# Antibody mutations at the surface of a putative transcriptional regulator

Target, a putative transcriptional regulator: MNNTIREIIKNKNLKTIEVIRKVGVAKSYFYDVMNGASIPSLQIARRISDELEVPLDELFPEETFETRN

Starting antibody Fv: VH: QVQLVQSGAEVKKPGSSVKVSCKASGGTFSRYSISWVRQAPGQGLEWMGGIIIRLGTTNYAQKFQGRVTITADESTSTAYMELSSLRSEDTAVYYCARGAIVINIERDTISYIRDIWGQGTTVTVSS VL: QSALTQPASVSASPGQSITISCTGTSSDIGGRGSVSWYQQHPGKAPKLLIFDVNKRPSGVSHRFSGSKSGNTASLTISGLQAEDEADYYCSSHYSAIQSVFGTGTKVTVL

The site spans the target's N-terminus, the loop and helix around I39 and L42, and a glutamate-rich stretch from F60 onward. Heavy-chain CDR-H3 pairs backbone to backbone with target E63, F65 and T67. Numbering is sequential along each chain. All structures and outcomes here are computed predictions, not laboratory measurements.

## The heavy-chain loops

Q: What does heavy-chain I110S do in CDR-H3?

A: The predicted effect is strongly negative, so the starting design remains the current lead. Isoleucine rests against target I39 and L42, while the serine variant cannot be placed reliably. A small polar side chain probably leaves this hydrophobic patch poorly covered.

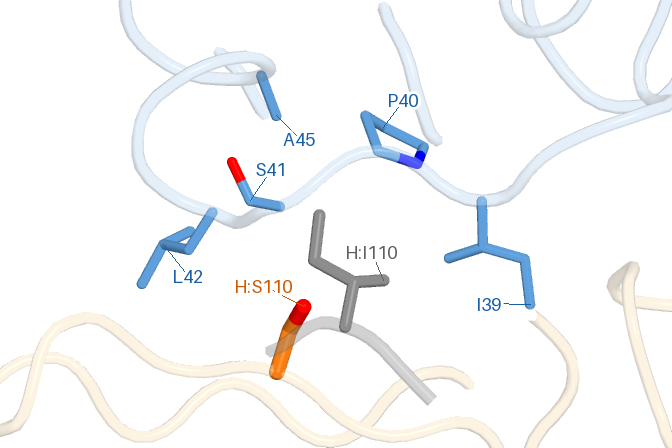
Heavy-chain I110S overlaid on the earlier pose, with the old side chain gray, the new orange, and target residues including I39 and L42 blue. Throughout, dashed lines are the polar contacts of just the one model drawn; only those that persist from model to model count as bonds in the text.

Q: How does heavy-chain R54I fare in CDR-H2?

A: Its predicted effect is positive, and it joins the current lead. Isoleucine keeps the contact with target P61 but loses arginine's hydrogen bond to the target E58 backbone. Nearby, heavy-chain R31 trades a salt bridge with target D57 for a hydrogen bond to the target E62 backbone. A nonpolar neighbor may suit the proline ring better.

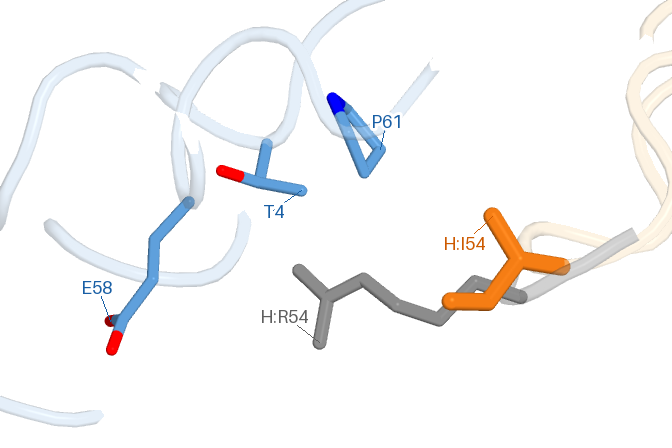
Heavy-chain R54I with target T4, E58 and P61.

Q: What follows from heavy-chain I101W in CDR-H3?

A: The prediction is negative, and isoleucine stays. Tryptophan preserves the backbone pairing, adds contacts with target N2, I39 and F60, and hydrogen-bonds to target E62. However, heavy-chain Y112 loses its contact with target I39, suggesting that the bulky ring disturbs its neighbors.

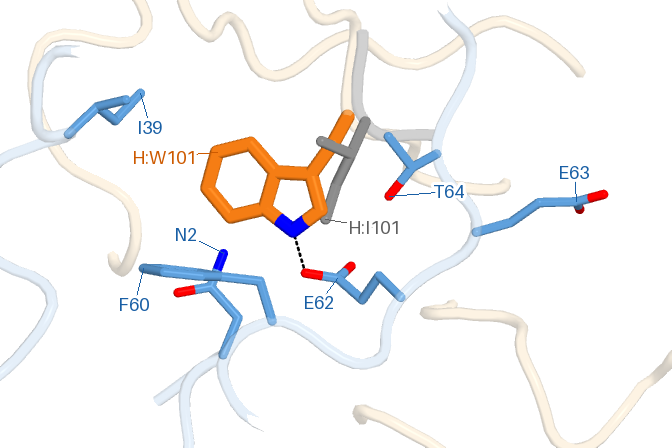
Heavy-chain I101W with target N2, I39, F60 and E62.

## The light-chain loops and their neighbors

Q: What happens with light-chain K55Q in CDR-L2 and A96D in CDR-L3?

A: Together they have a strongly negative predicted effect and are dropped. Lysine lies against target N69 and alanine grazes target N2; the variant has no dependable binding geometry. Aspartate might be repelled by nearby target E62, but this trial cannot separate the mutations.

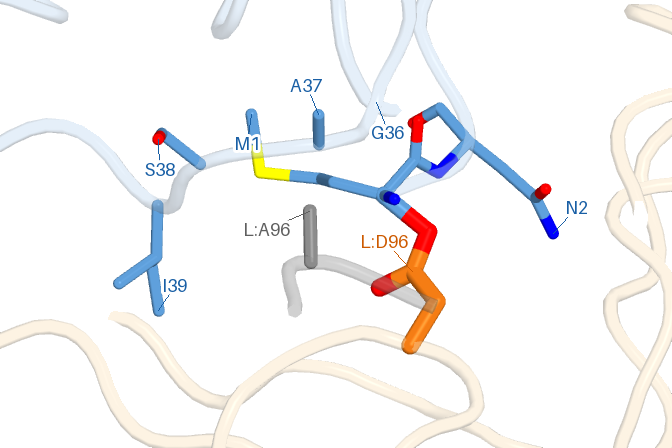
Light-chain A96D with target N2 and G36 through I39.

Q: What about heavy-chain Y112R in CDR-H3 with light-chain A96S?

A: The predicted effect is positive, and both enter the current lead. Tyrosine hydrogen-bonds to target N2 and touches target I39; arginine bonds to the N2 backbone and forms a salt bridge with target E62. Serine replaces alanine's glancing contact with hydrogen bonds to target N2 and G36. Either set of polar contacts could explain the gain.

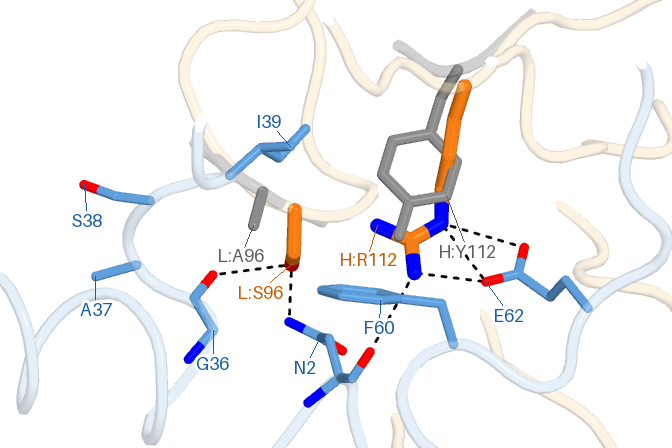
Heavy-chain Y112R and light-chain A96S with target N2, G36 and E62.

Q: How does light-chain R32H in CDR-L1 compare?

A: It is negative in the prediction and is not kept. Arginine reaches target S41, whereas the shorter histidine makes no lasting contact. Heavy-chain T57 also loses its hold on target M1, so the cost may extend beyond the mutated position.

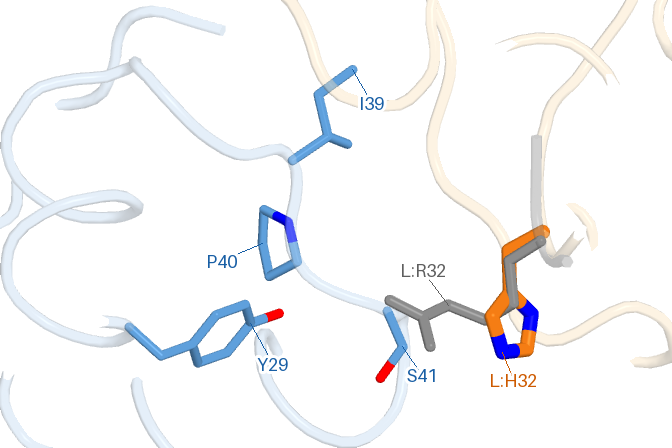
Light-chain R32H with target Y29, P40 and S41.

Q: What comes of pairing heavy-chain R31G in CDR-H1 with light-chain R32K?

A: A strongly negative predicted effect leaves the current lead unchanged. Heavy-chain R31 hydrogen-bonds to the target backbone from P61 to E63, and light-chain R32 meets target S41. The variant's placement is uncertain. Glycine cannot supply the side-chain bonds, though lysine may share the blame.

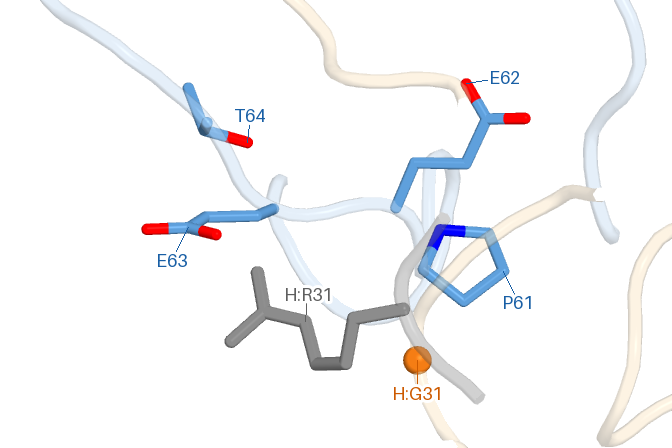
Heavy-chain R31G with target P61 through T64.

## CDR-H3 and the adjoining light chain

Q: What do heavy-chain I110L and light-chain framework mutation F51D do?

A: Their predicted effect is strongly negative, and neither is retained. Isoleucine covers target I39 and L42, and phenylalanine lies against target T67; no reliable complex emerges after the swap. Altered branching, a charge replacing an aromatic ring, or both could spoil the fit.

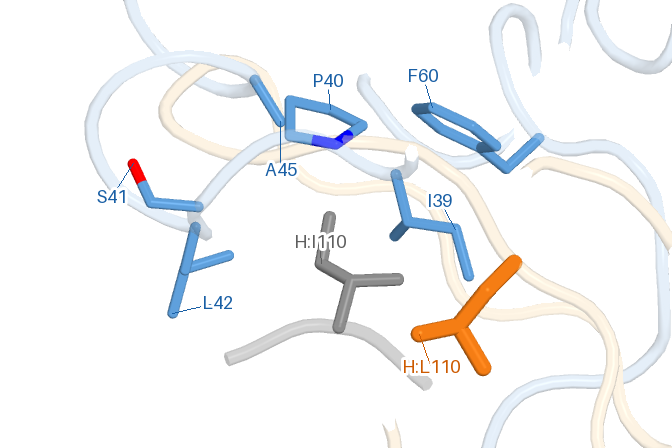
Heavy-chain I110L overlaid on the earlier pose, with target I39, L42 and F60.

Q: How does heavy-chain D108L fare?

A: The prediction is strongly negative, so aspartate stays. Its side chain hydrogen-bonds to the backbone of target L42 and Q43, at the start of a helix. Leucine keeps the main-chain bond and packing with L42 but loses those side-chain bonds. Aspartate probably caps the helix, whose exposed amide groups suit a negative charge.

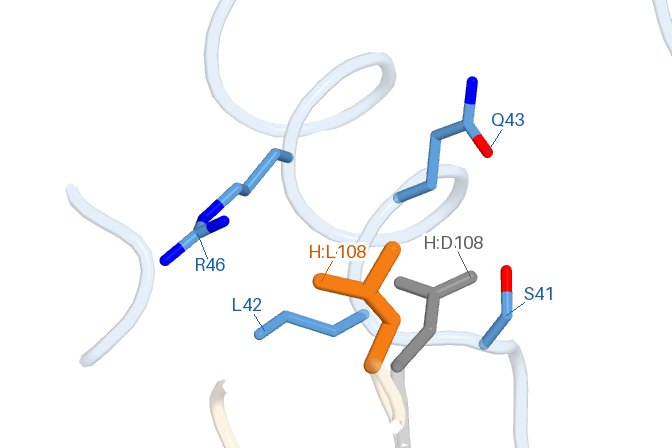
Heavy-chain D108L with target S41, L42 and Q43.

Q: What does heavy-chain I110S do when applied to the current lead?

A: Again the predicted effect is strongly negative, and it is discarded. Isoleucine still contacts target I39 and L42, and the serine variant again lacks a trustworthy placement. The mutations adopted so far apparently do not relieve the need for nonpolar bulk here.

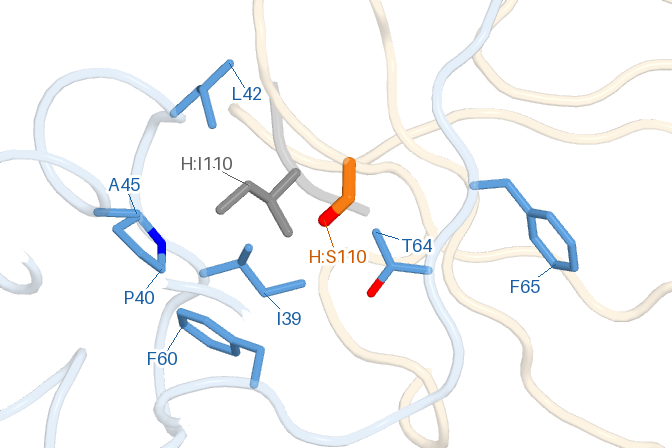
Heavy-chain I110S overlaid on the earlier pose, with target I39, L42 and F60.

Q: What results from heavy-chain R98H with light-chain S96T?

A: The pair has a negative predicted effect and is set aside. Histidine loses arginine's salt bridge with target E63, plausibly because it is shorter and mostly uncharged. Threonine keeps a hydrogen bond to the target G36 backbone but loses serine's other contacts there and with target N2. Either loss could matter.

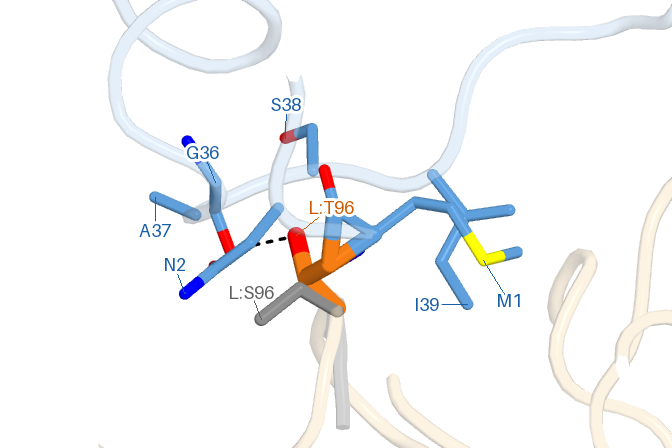
Light-chain S96T with target N2 and G36.

Q: And heavy-chain D108E with light-chain F51K?

A: The effect is predicted to be strongly negative, and the current lead stands. The original residues meet target L42 and Q43, and target T67, respectively; the variant cannot be positioned with confidence. Glutamate may be too long to cap the helix, or lysine may substitute poorly for the aromatic ring.

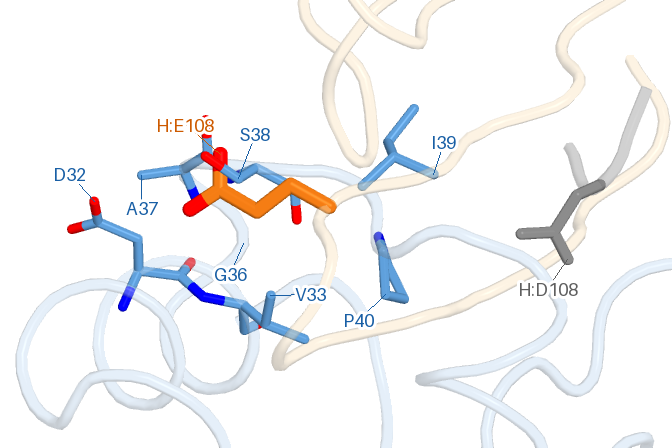
Heavy-chain D108E overlaid on the earlier pose, with target D32, V33 and G36 through P40.

## Around target E63

Q: What does heavy-chain R31I do?

A: Its predicted effect is strongly negative, so arginine remains. Arginine's side chain hydrogen-bonds to the backbone of target P61 and E62, which isoleucine's cannot do. That is a likely cost, although the variant's own contacts are unresolved.

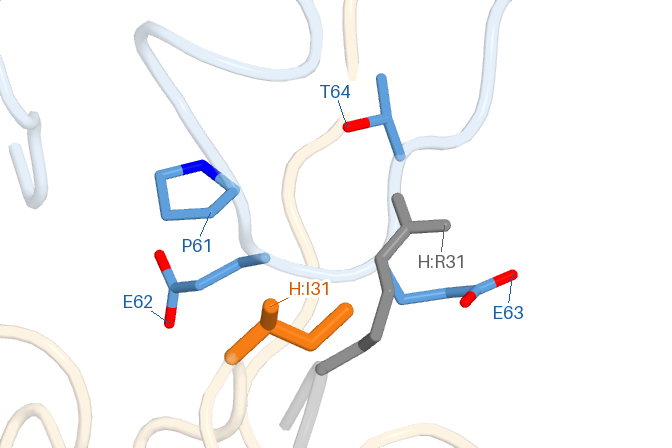
Heavy-chain R31I with target P61, E62 and E63.

Q: How does heavy-chain R98F fare at the base of CDR-H3?

A: A strongly negative prediction rules it out. Arginine forms a salt bridge with target E63, while the phenylalanine variant finds no convincing arrangement. An uncharged ring is presumably a poor partner for that glutamate.

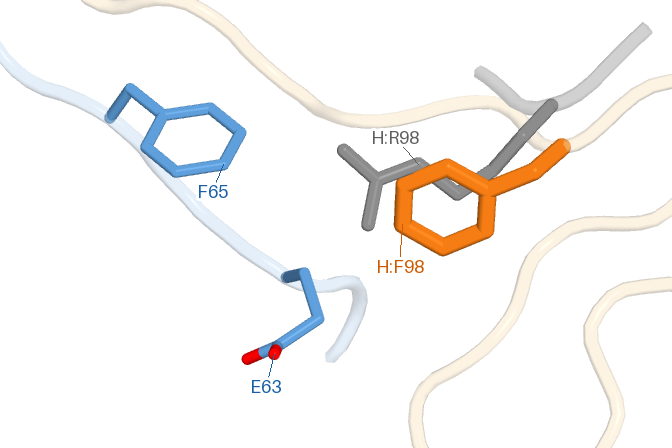
Heavy-chain R98F with target E63 and F65.

Q: What happens with heavy-chain R31N?

A: The predicted effect is strongly negative, and it is not adopted. Arginine's bonds along target P61 to E63 give way to an uncertain complex. Asparagine can donate hydrogen bonds, so polarity alone seems insufficient; arginine's reach or charge probably matters.

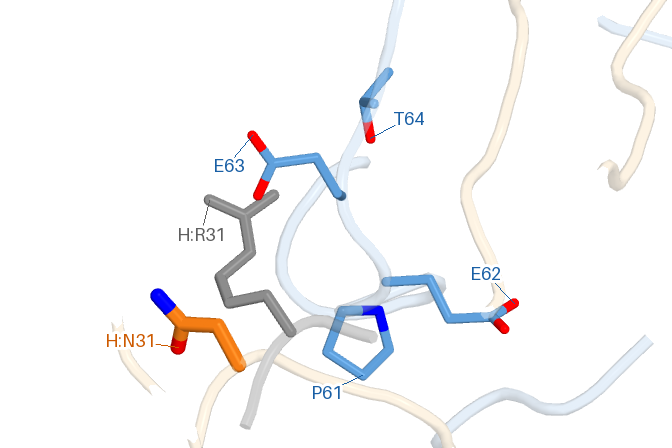
Heavy-chain R31N with target P61, E62 and E63.

Q: What about heavy-chain R98Y and T109I together in CDR-H3?

A: Both are dropped after a strongly negative prediction. Arginine pairs with target E63 and threonine only brushes target L42; the variant's contacts cannot be trusted. The result fits the other replacements of heavy-chain R98, but T109I may contribute.

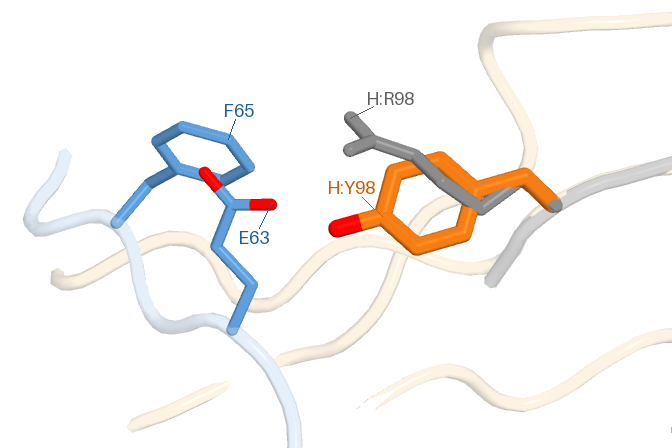
Heavy-chain R98Y overlaid on the earlier pose, with target E63 and F65.

## Around target L42 and I39

Q: What does heavy-chain I105P do in CDR-H3?

A: The predicted effect is positive, and proline enters the current lead. Isoleucine only skims target L42, R46 and E66, whereas proline settles against L42. Heavy-chain I110 also gains contact with target F60. Proline's restricted backbone may hold the loop in a shape that fits this patch.

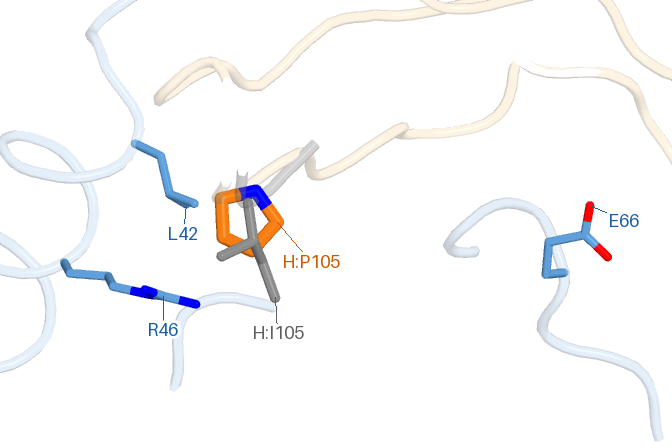
Heavy-chain I105P with target L42, R46 and E66.

Q: What follows from heavy-chain R112Y with light-chain K55Q?

A: This pair is positive in the prediction, and both are kept. The restored tyrosine gives up the salt bridge with target E62, hydrogen-bonds to target N2 and regains target I39. Glutamine lightly touches target T67, whereas lysine has no stable contact. Heavy-chain V102 and N104 also gain contact with T67. Neither mutation can be credited alone, but K55Q's acceptance here hints that light-chain A96D drives their earlier joint setback.

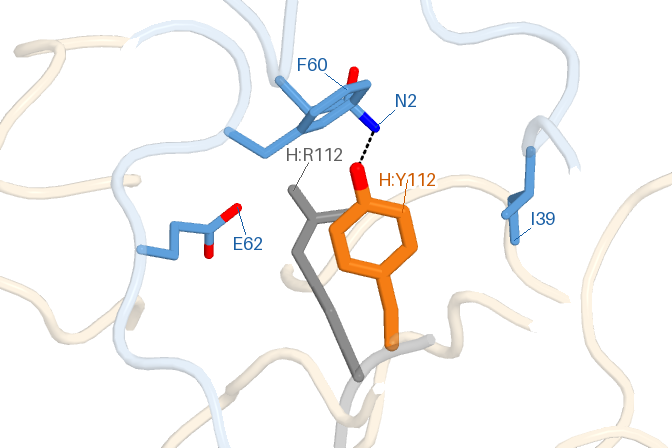
Heavy-chain R112Y with target N2, I39, F60 and E62.

## The whole interface

The best design overall: VH: QVQLVQSGAEVKKPGSSVKVSCKASGGTFSRYSISWVRQAPGQGLEWMGGIIIILGTTNYAQKFQGRVTITADESTSTAYMELSSLRSEDTAVYYCARGAIVINPERDTISYIRDIWGQGTTVTVSS VL: QSALTQPASVSASPGQSITISCTGTSSDIGGRGSVSWYQQHPGKAPKLLIFDVNQRPSGVSHRFSGSKSGNTASLTISGLQAEDEADYYCSSHYSSIQSVFGTGTKVTVL

It carries heavy-chain R54I and I105P and light-chain K55Q and A96S. Relative to the start, the predicted effect is strongly positive, and the interface is modelled with confidence.

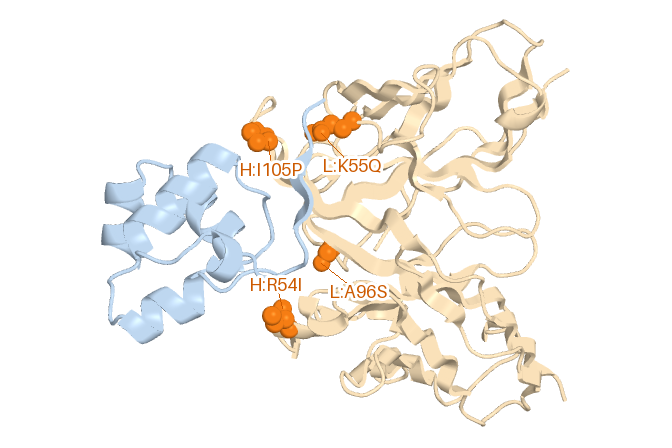
The final complex, with the target pale blue, the binder pale orange and side chains that differ from the start as orange spheres.

The predictions favor a CDR-H3 that pairs with the target backbone from E63 to T67 through heavy-chain I101 and I103. They also favor heavy-chain I110 and P105 against the hydrophobic surface around target L42, with heavy-chain D108 at the start of that helix.

Near target P61 to F65, they favor nonpolar heavy-chain I54 and arginines at heavy-chain 31 and 98. In the final model R98 lies against target F65 without the E63 salt bridge, so charge may be only part of its role. Light-chain 96 accommodates a small hydrogen-bonding serine, while heavy-chain 112 accepts tyrosine or arginine.

On the heavy chain, the predictions disfavor serine at 110, leucine at 108, tryptophan at 101 and every tested replacement of R31 or R98. On the light chain they disfavor histidine at 32 and, less certainly because these mutations come only in pairs, charged residues at 51 and aspartate at 96.